The target is a glutathione transferase from Penaeus.

Target sequence: MADKDEEEKRKQFKEDFFPNVLEPALTRLEKRLTEKQWFVGDKLTWADFIISLGFGHVKERKPEVFEKFPAVAGHIEKVRELPKIKEWIKRRPVTPY

Starting binder sequence: SRERIRALAEAIRSSDDPERVLFYYVILAVVAAEEPTPEDERDEARENLGELKSFMEKVASSSKDEEVRRLARRLKADAELILELIQ

The two are predicted to dock like this:
Amino acid sequence: MADKDEEEKRKQFKEDFFPNVLEPALTRLEKRLTEKQWFVGDKLTWADFIISLGFGHVKERKPEVFEKFPAVAGHIEKVRELPKIKEWIKRRPVTPY
Amino acid sequence: SRERIRALAEAIRSSDDPERVLFYYVILAVVAAEEPTPEDERDEARENLGELKSFMEKVASSSKDEEVRRLARRLKADAELILELIQ
């Protein structure tokens, strides 16, 4: 009973979240990267770091999501090549997600 | 729009779905990228990353799912690294 209710809630959340929040956000970020090298101003900021580490998690699990967003995908990898971030990614635990 | 994103993030935070931990992180990334305040960037980052750390610590200490606890600890550590990088 509760497990089926929770599973149904998760399915509906994913069906609503992806097209209504995530995909529109990626579309706007993709356009921004055609105009700018970094997301905020003209320098590397926390926005670039958190998108690279955060959307990078999404990309690792669901790479098909980023087929329509090559600039974002490339930006994620560019930021991940920075020495401190690259070394962190090598050391951090792999998750099943 | 920032208020709406925060309301969605709070609704996601109240869930015990393992993927919602990652989605909350993604929502904060969206906020950071779409509503920049360059003059206040460092203060905004500290506030948002602090909230993320607190949320992930709560998930890491209370979730019944070991995989969710590991993900929460990983995402908390990511936020701590970012805070170090922007110091």

Every structure and every effect on binding that follows is computed, not measured.

## Step 1: A29H/D78S

In the A29H/D78S variant, the predicted interaction with the target is greatly weakened, and no reliable binding pose emerges. In the starting binder, Ala29 on helix 2 rests against the target's Ile50 and Ile51. Asp78 on helix 4 hydrogen-bonds to the target's His57 and Trp88 and forms a salt bridge with its Arg92. Histidine may crowd the first site, and serine gives up the charge at the second, but we cannot divide the blame. We keep the starting design.

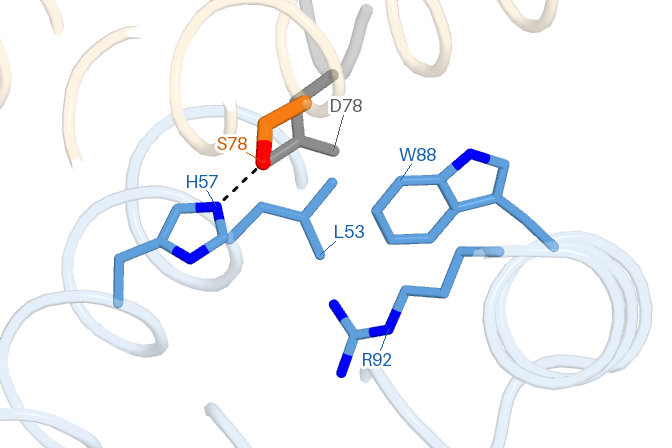
D78S beside the target's Leu53, His57, Trp88 and Arg92, with the old side chain in gray, the new one in orange and target residues in blue. Dashes in these pictures mark polar contacts in a single prediction; the text goes by what most predictions agree on, which may be fewer bonds.

## Step 2: L81F

With L81F, the binder is predicted to bind the target more readily. Leucine at this helix 4 position touches the target's Trp88, while phenylalanine reaches both Trp88 and Ile85. The larger ring probably covers this hydrophobic patch more fully. L81F is carried forward.

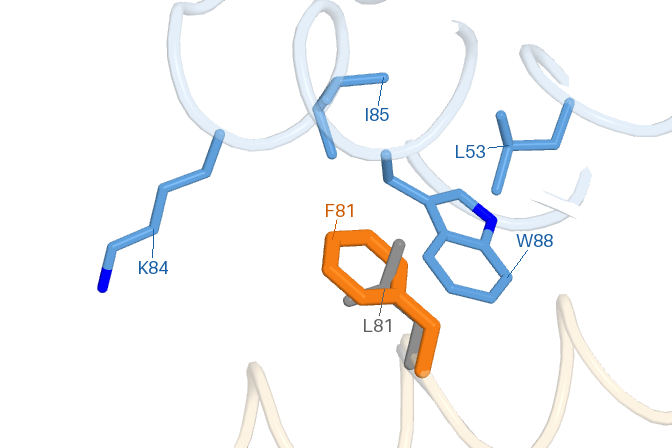
L81F with the target's Leu53, Lys84, Ile85 and Trp88.

## Step 3: F23E

Relative to the best design so far, F23E strengthens the predicted association. On helix 2, Phe23 lies among the target's Phe13, Phe17, Leu22, Val58 and Lys62, whereas glutamate touches just Phe17 and Val21. Those contacts alone don't explain a gain. But the binder's Tyr25 now hydrogen-bonds to the target backbone at Ile50 and Gly54, so perhaps removing the ring lets the helix settle differently. We keep F23E.

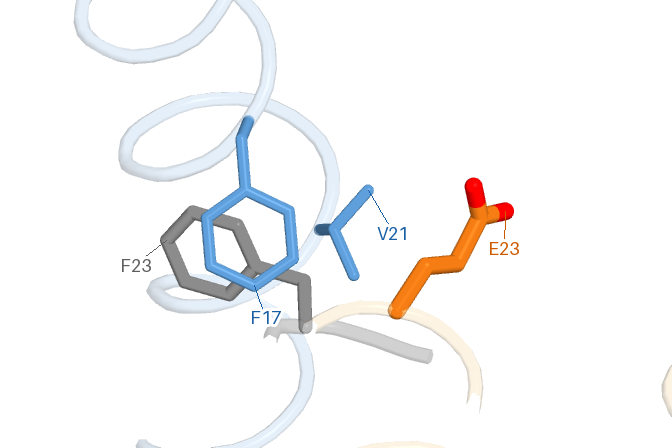
F23E near the target's Phe17 and Val21, with the old binder laid onto the new pose.

## Step 4: L28F/A33I

The L28F/A33I variant is predicted to bind more strongly than the best design so far. Both positions are on helix 2. Leu28 touches the target's Trp46, but its replacement finds no lasting partner. At position 33, alanine contacts the target's Phe39 and the backbone of Arg32, while isoleucine nestles among Arg32, Phe39, Val40, Ala47 and Ile51. Filling that pocket is a plausible explanation, though neither mutation is tested alone. The binder's Pro18, Glu19 and Leu22 also pick up the target's terminal Tyr97. Both mutations go forward.

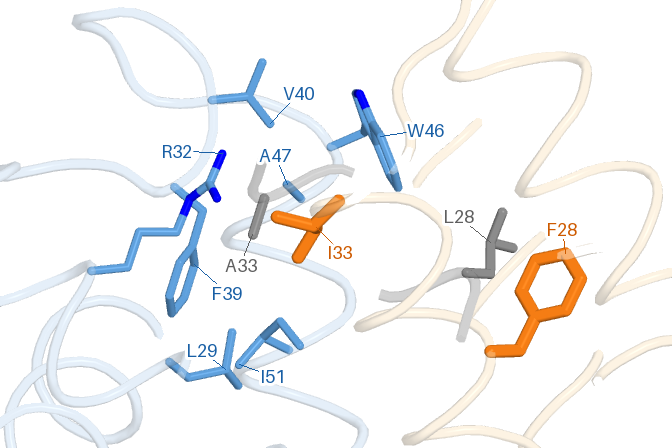
L28F/A33I with the target's Arg32, Phe39, Val40, Trp46, Ala47 and Ile51.

## Step 5: F81E

In the F81E variant, the modelled interaction is much weaker, and the binder cannot be placed with confidence. We have traded the ring lying against the target's Ile85 and Trp88 for a carboxylate, which is costly to strip of water. Together with step 2, this suggests the patch needs a hydrophobic partner. Phe81 stays.

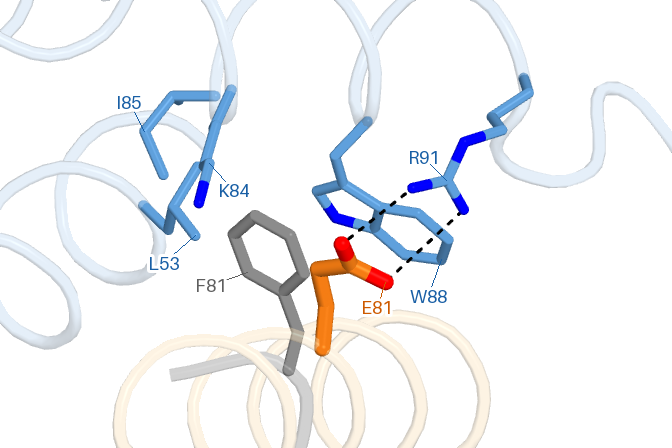
F81E beside the target's Lys84, Ile85, Trp88 and Arg91.

## Step 6: N48V/I82V

Carrying N48V/I82V, the binder is expected to bind less readily. Position 48 on helix 3 touches the target's Trp46 either way. On helix 4, Ile82 spans the target's Trp46, Phe49, Ile50 and Leu53, and the shorter valine no longer reaches Leu53. Looser packing may be the cost, but the mutations come together, and the Tyr97 contacts gained in step 4 also vanish. Neither mutation is kept.

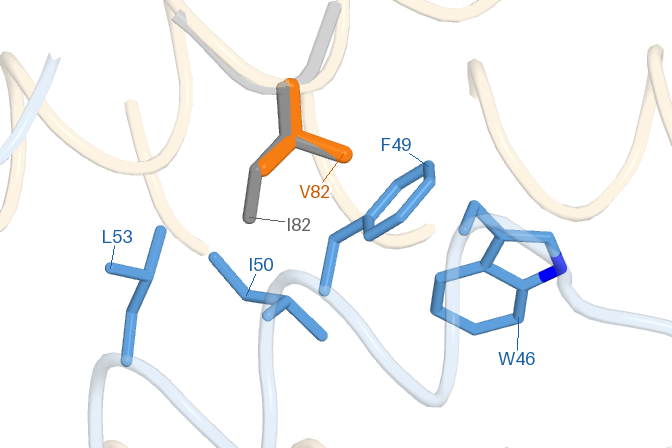
I82V among the target's Trp46, Phe49, Ile50 and Leu53.

## Step 7: E19D/E44Y

Compared with the best design so far, E19D/E44Y leaves the predicted association essentially unchanged. Glu19 on helix 2 forms salt bridges with the target's Lys14 and Lys62. Aspartate pairs with its Arg61 instead and hydrogen-bonds to Tyr97. On helix 3, Glu44 only grazes the target's Trp46, while tyrosine lies against it. With several basic partners nearby, either acid seems to serve at position 19, although opposing effects could be cancelling. We adopt neither mutation.

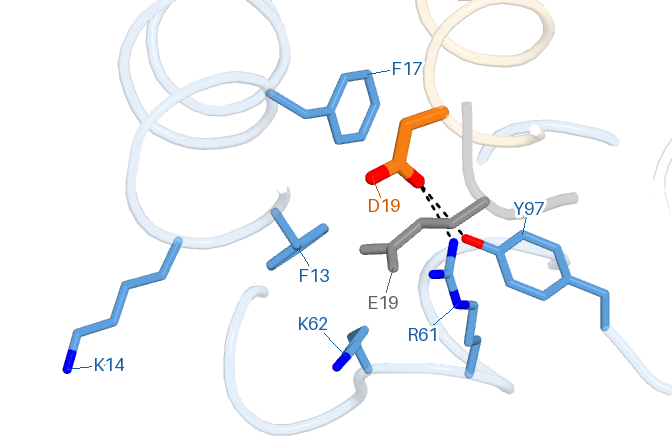
E19D with the target's Phe13, Lys14, Arg61, Lys62 and Tyr97.

## Step 8: I27F

The I27F variant is expected to bind on a par with the best design so far. Ile27 on helix 2 leans on the target's Val21 and Leu22, and phenylalanine holds no consistent contact. Since losing that packing costs nothing apparent, it probably contributes little. We stay with isoleucine.

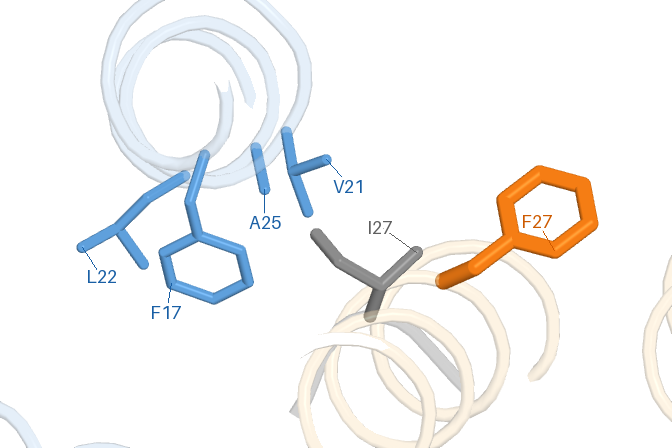
I27F near the target's Phe17, Val21, Leu22 and Ala25.

## Step 9: Y25I

In the Y25I variant, the computed interaction is sharply weakened. Both side chains at this helix 2 position touch the target's Ile50 and Gly54, so the immediate partners don't tell us why. Glycine leaves an open spot on a helix, which a flat ring may cover better than a branched side chain. The binder's Pro18, Glu19 and Leu22 also lose the target's Tyr97, suggesting a shift in how the helix sits. Tyr25 is retained.

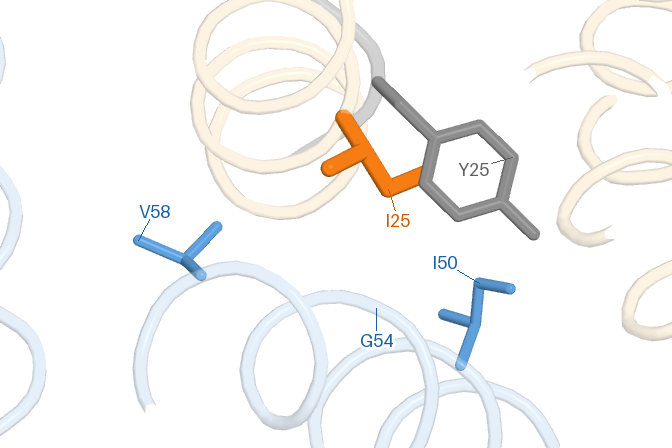
Y25I against the target's Ile50, Gly54 and Val58.

## Step 10: L49K

With L49K, the binder is predicted to bind far less readily. Leu49 on helix 3 just brushes the target's Trp46 and Ile50, and lysine actually makes fuller contact with Trp46. Meanwhile, the neighboring binder residue Asn48 loses that tryptophan. A charge may be unwelcome beside this nonpolar surface, or leucine may support the binder's own core; the contacts don't settle it. We keep leucine.

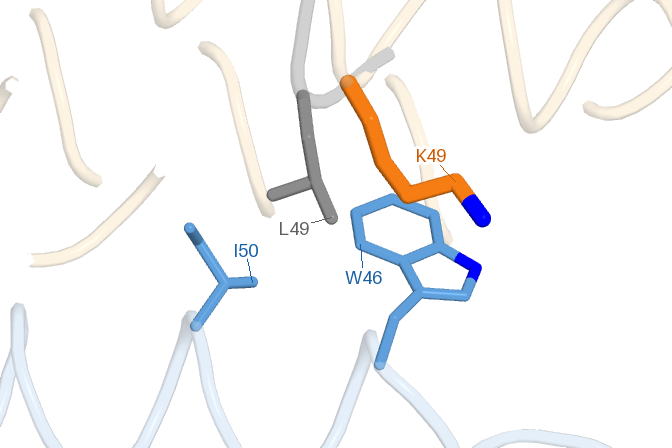
L49K next to the target's Trp46 and Ile50.

## Step 11: L22R/V26A

Relative to the best design so far, L22R/V26A weakens the modelled association. On the binder's helix 2, Leu22 rests on the target's His57, Val58 and Tyr97. Arginine hydrogen-bonds to the Tyr97 backbone, but it loses Val58 and brings a positive charge close to the target's Arg61. One turn along, Val26 covers the target's Gly54, Phe55 and Val58, while alanine keeps only Phe55. Repulsion, lost packing or both could be responsible. The pair is dropped.

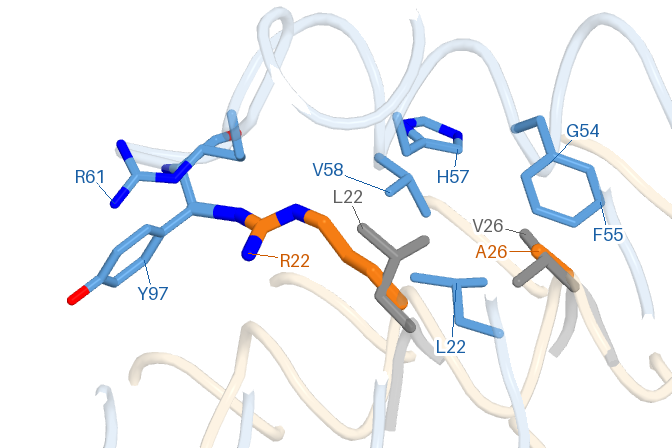
L22R/V26A with the target's Gly54, Phe55, His57, Val58, Arg61 and Tyr97.

## Step 12: I27F/I33R

The I27F/I33R variant is expected to bind much more weakly than the best design so far. Phe27 touches the target's Val21 here, and since I27F alone is neutral in step 8, suspicion falls on I33R. Arginine contacts the target's Phe39 and hydrogen-bonds to its backbone, but gives up isoleucine's packing with Val40, Ala47 and Ile51. It also sits near the like charge of the target's Arg32. This pocket appears to prefer a compact, nonpolar occupant. Both isoleucines stay.

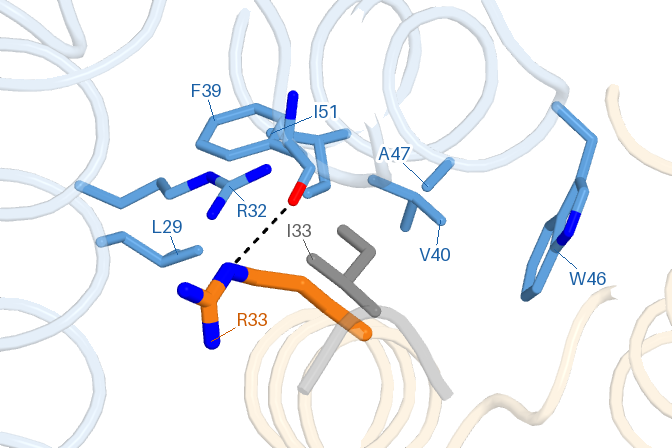
I33R among the target's Arg32, Phe39, Val40, Ala47 and Ile51.

## Step 13: R74N

In the R74N variant, the predicted interaction is weakened. Arg74 on helix 4 also sits near a like charge, the target's Arg92, yet it lies along Arg92 and Pro93 and hydrogen-bonds to the Pro93 backbone. The shorter asparagine touches only Val94, and other binder residues lose Pro96 and Tyr97. Arginine's hold on the target's tail seems to outweigh the repulsion, so we keep it.

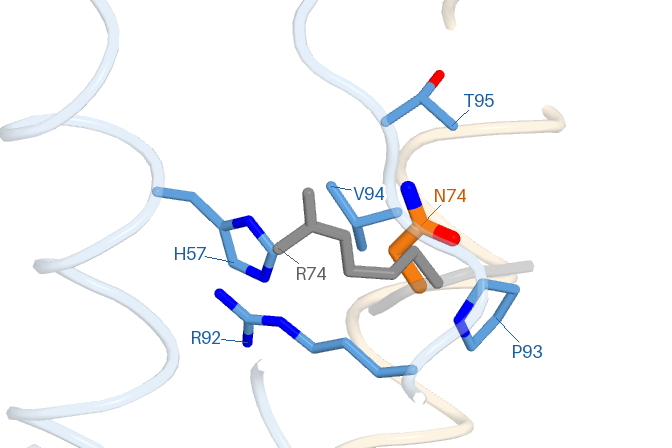
R74N with the target's Arg92, Pro93, Val94 and Thr95.

## Step 14: D17F

Bearing D17F, the binder is modelled to bind about as before. Asp17, in the loop leading into helix 2, hardly meets the target's Arg10, whereas phenylalanine rests against it. An added contact at the rim of the interface probably buys little. The mutation is not adopted.

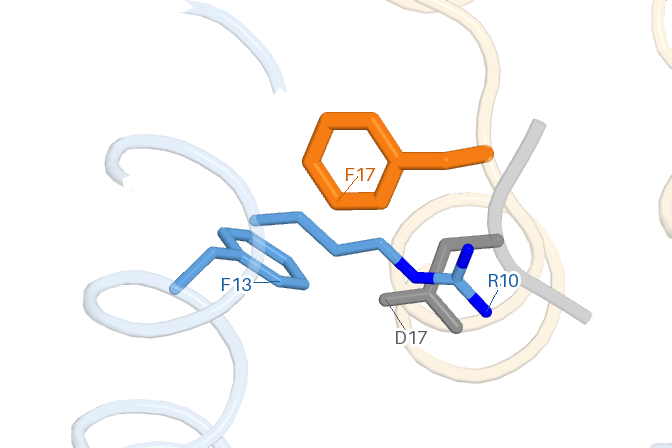
D17F near the target's Arg10 and Phe13.

## Step 15: A45I/I82L

Against the best design so far, A45I/I82L greatly weakens the computed association. Position 45 on helix 3 touches the target's Trp46 both as alanine and as isoleucine. At position 82, leucine keeps the target's Phe49, Ile50 and Leu53 but loses Trp46. Helix 2 again parts from the target's Tyr97. Extra bulk at 45 or a different branching at 82 may disturb the fit, and we cannot say which. We discard both.

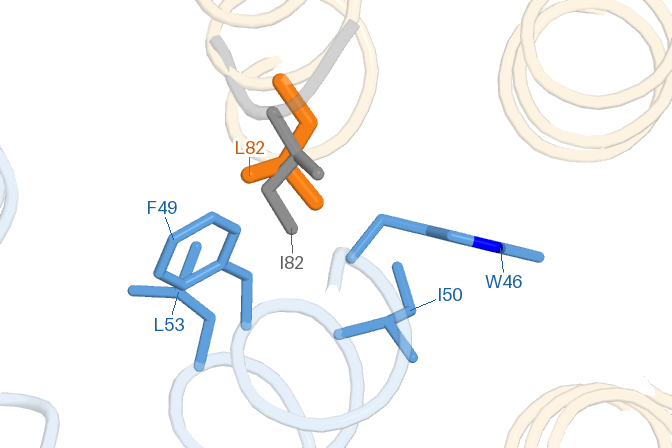
I82L among the target's Trp46, Phe49, Ile50 and Leu53.

## Step 16: E34P

The E34P variant is predicted to bind far more weakly than the best design so far. Glu34, at the end of helix 2, forms a salt bridge with the target's Arg28, while proline touches the target's Val40 instead. The binder's Glu35 gains a salt bridge to the target's Arg32, apparently without making up the loss. Proline also lacks a backbone amide hydrogen and may distort the helix right beside Ile33. Glu34 stays.

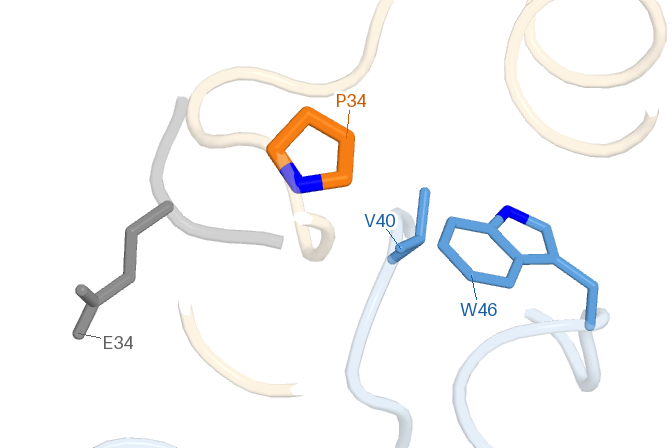
E34P near the target's Val40 and Trp46, with the old binder laid onto the new pose.

## The resulting design

The best design overall comes from step 4 and carries F23E/L28F/A33I/L81F. It is predicted to bind much more strongly than the starting design, with a confidently modelled interface.

Final binder sequence: SRERIRALAEAIRSSDDPERVLEYYVIFAVVAIEEPTPEDERDEARENLGELKSFMEKVASSSKDEEVRRLARRLKADAEFILELIQ

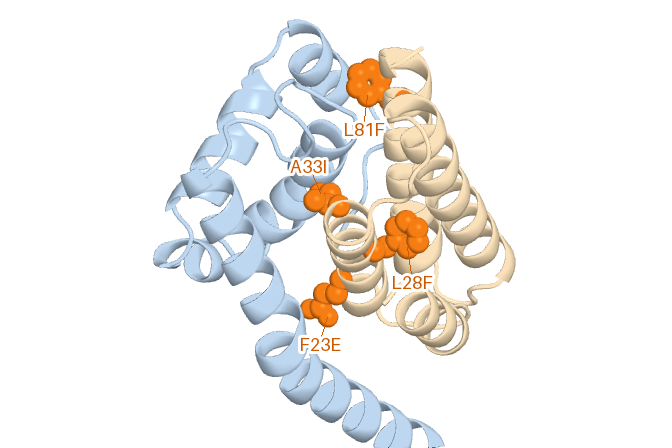
The whole final complex, with the target in pale blue, the binder in pale orange and the side chains that differ from the start as orange spheres.

So what does this target want? The predictions favor closely fitted hydrophobic packing from binder helices 2 and 4. The clearest single-mutation evidence supports an aromatic ring at position 81, against the target's Ile85 and Trp88, and tyrosine at 25, over its Ile50 and Gly54. Paired mutations point, less firmly, to isoleucine at 33 and 82, nonpolar side chains at 22 and 26, and alanine at 29 and 45.

Around that core, the predictions favor glutamate at 34 for the target's Arg28, arginine at 74 for the backbone of its tail, and probably aspartate at 78 for its Trp88 and Arg92. Position 23 does better with glutamate than with phenylalanine, while 17 and 27 tolerate the substitutions tried, and 19 appears to accept either acid.

They argue against an acid at 81, a positive charge at 33 or 49 and possibly 22, and proline at 34. Many designs with weaker predicted binding also lose contacts between helix 2 and the target's Tyr97, so those contacts look worth preserving, though their loss may be a symptom rather than a cause.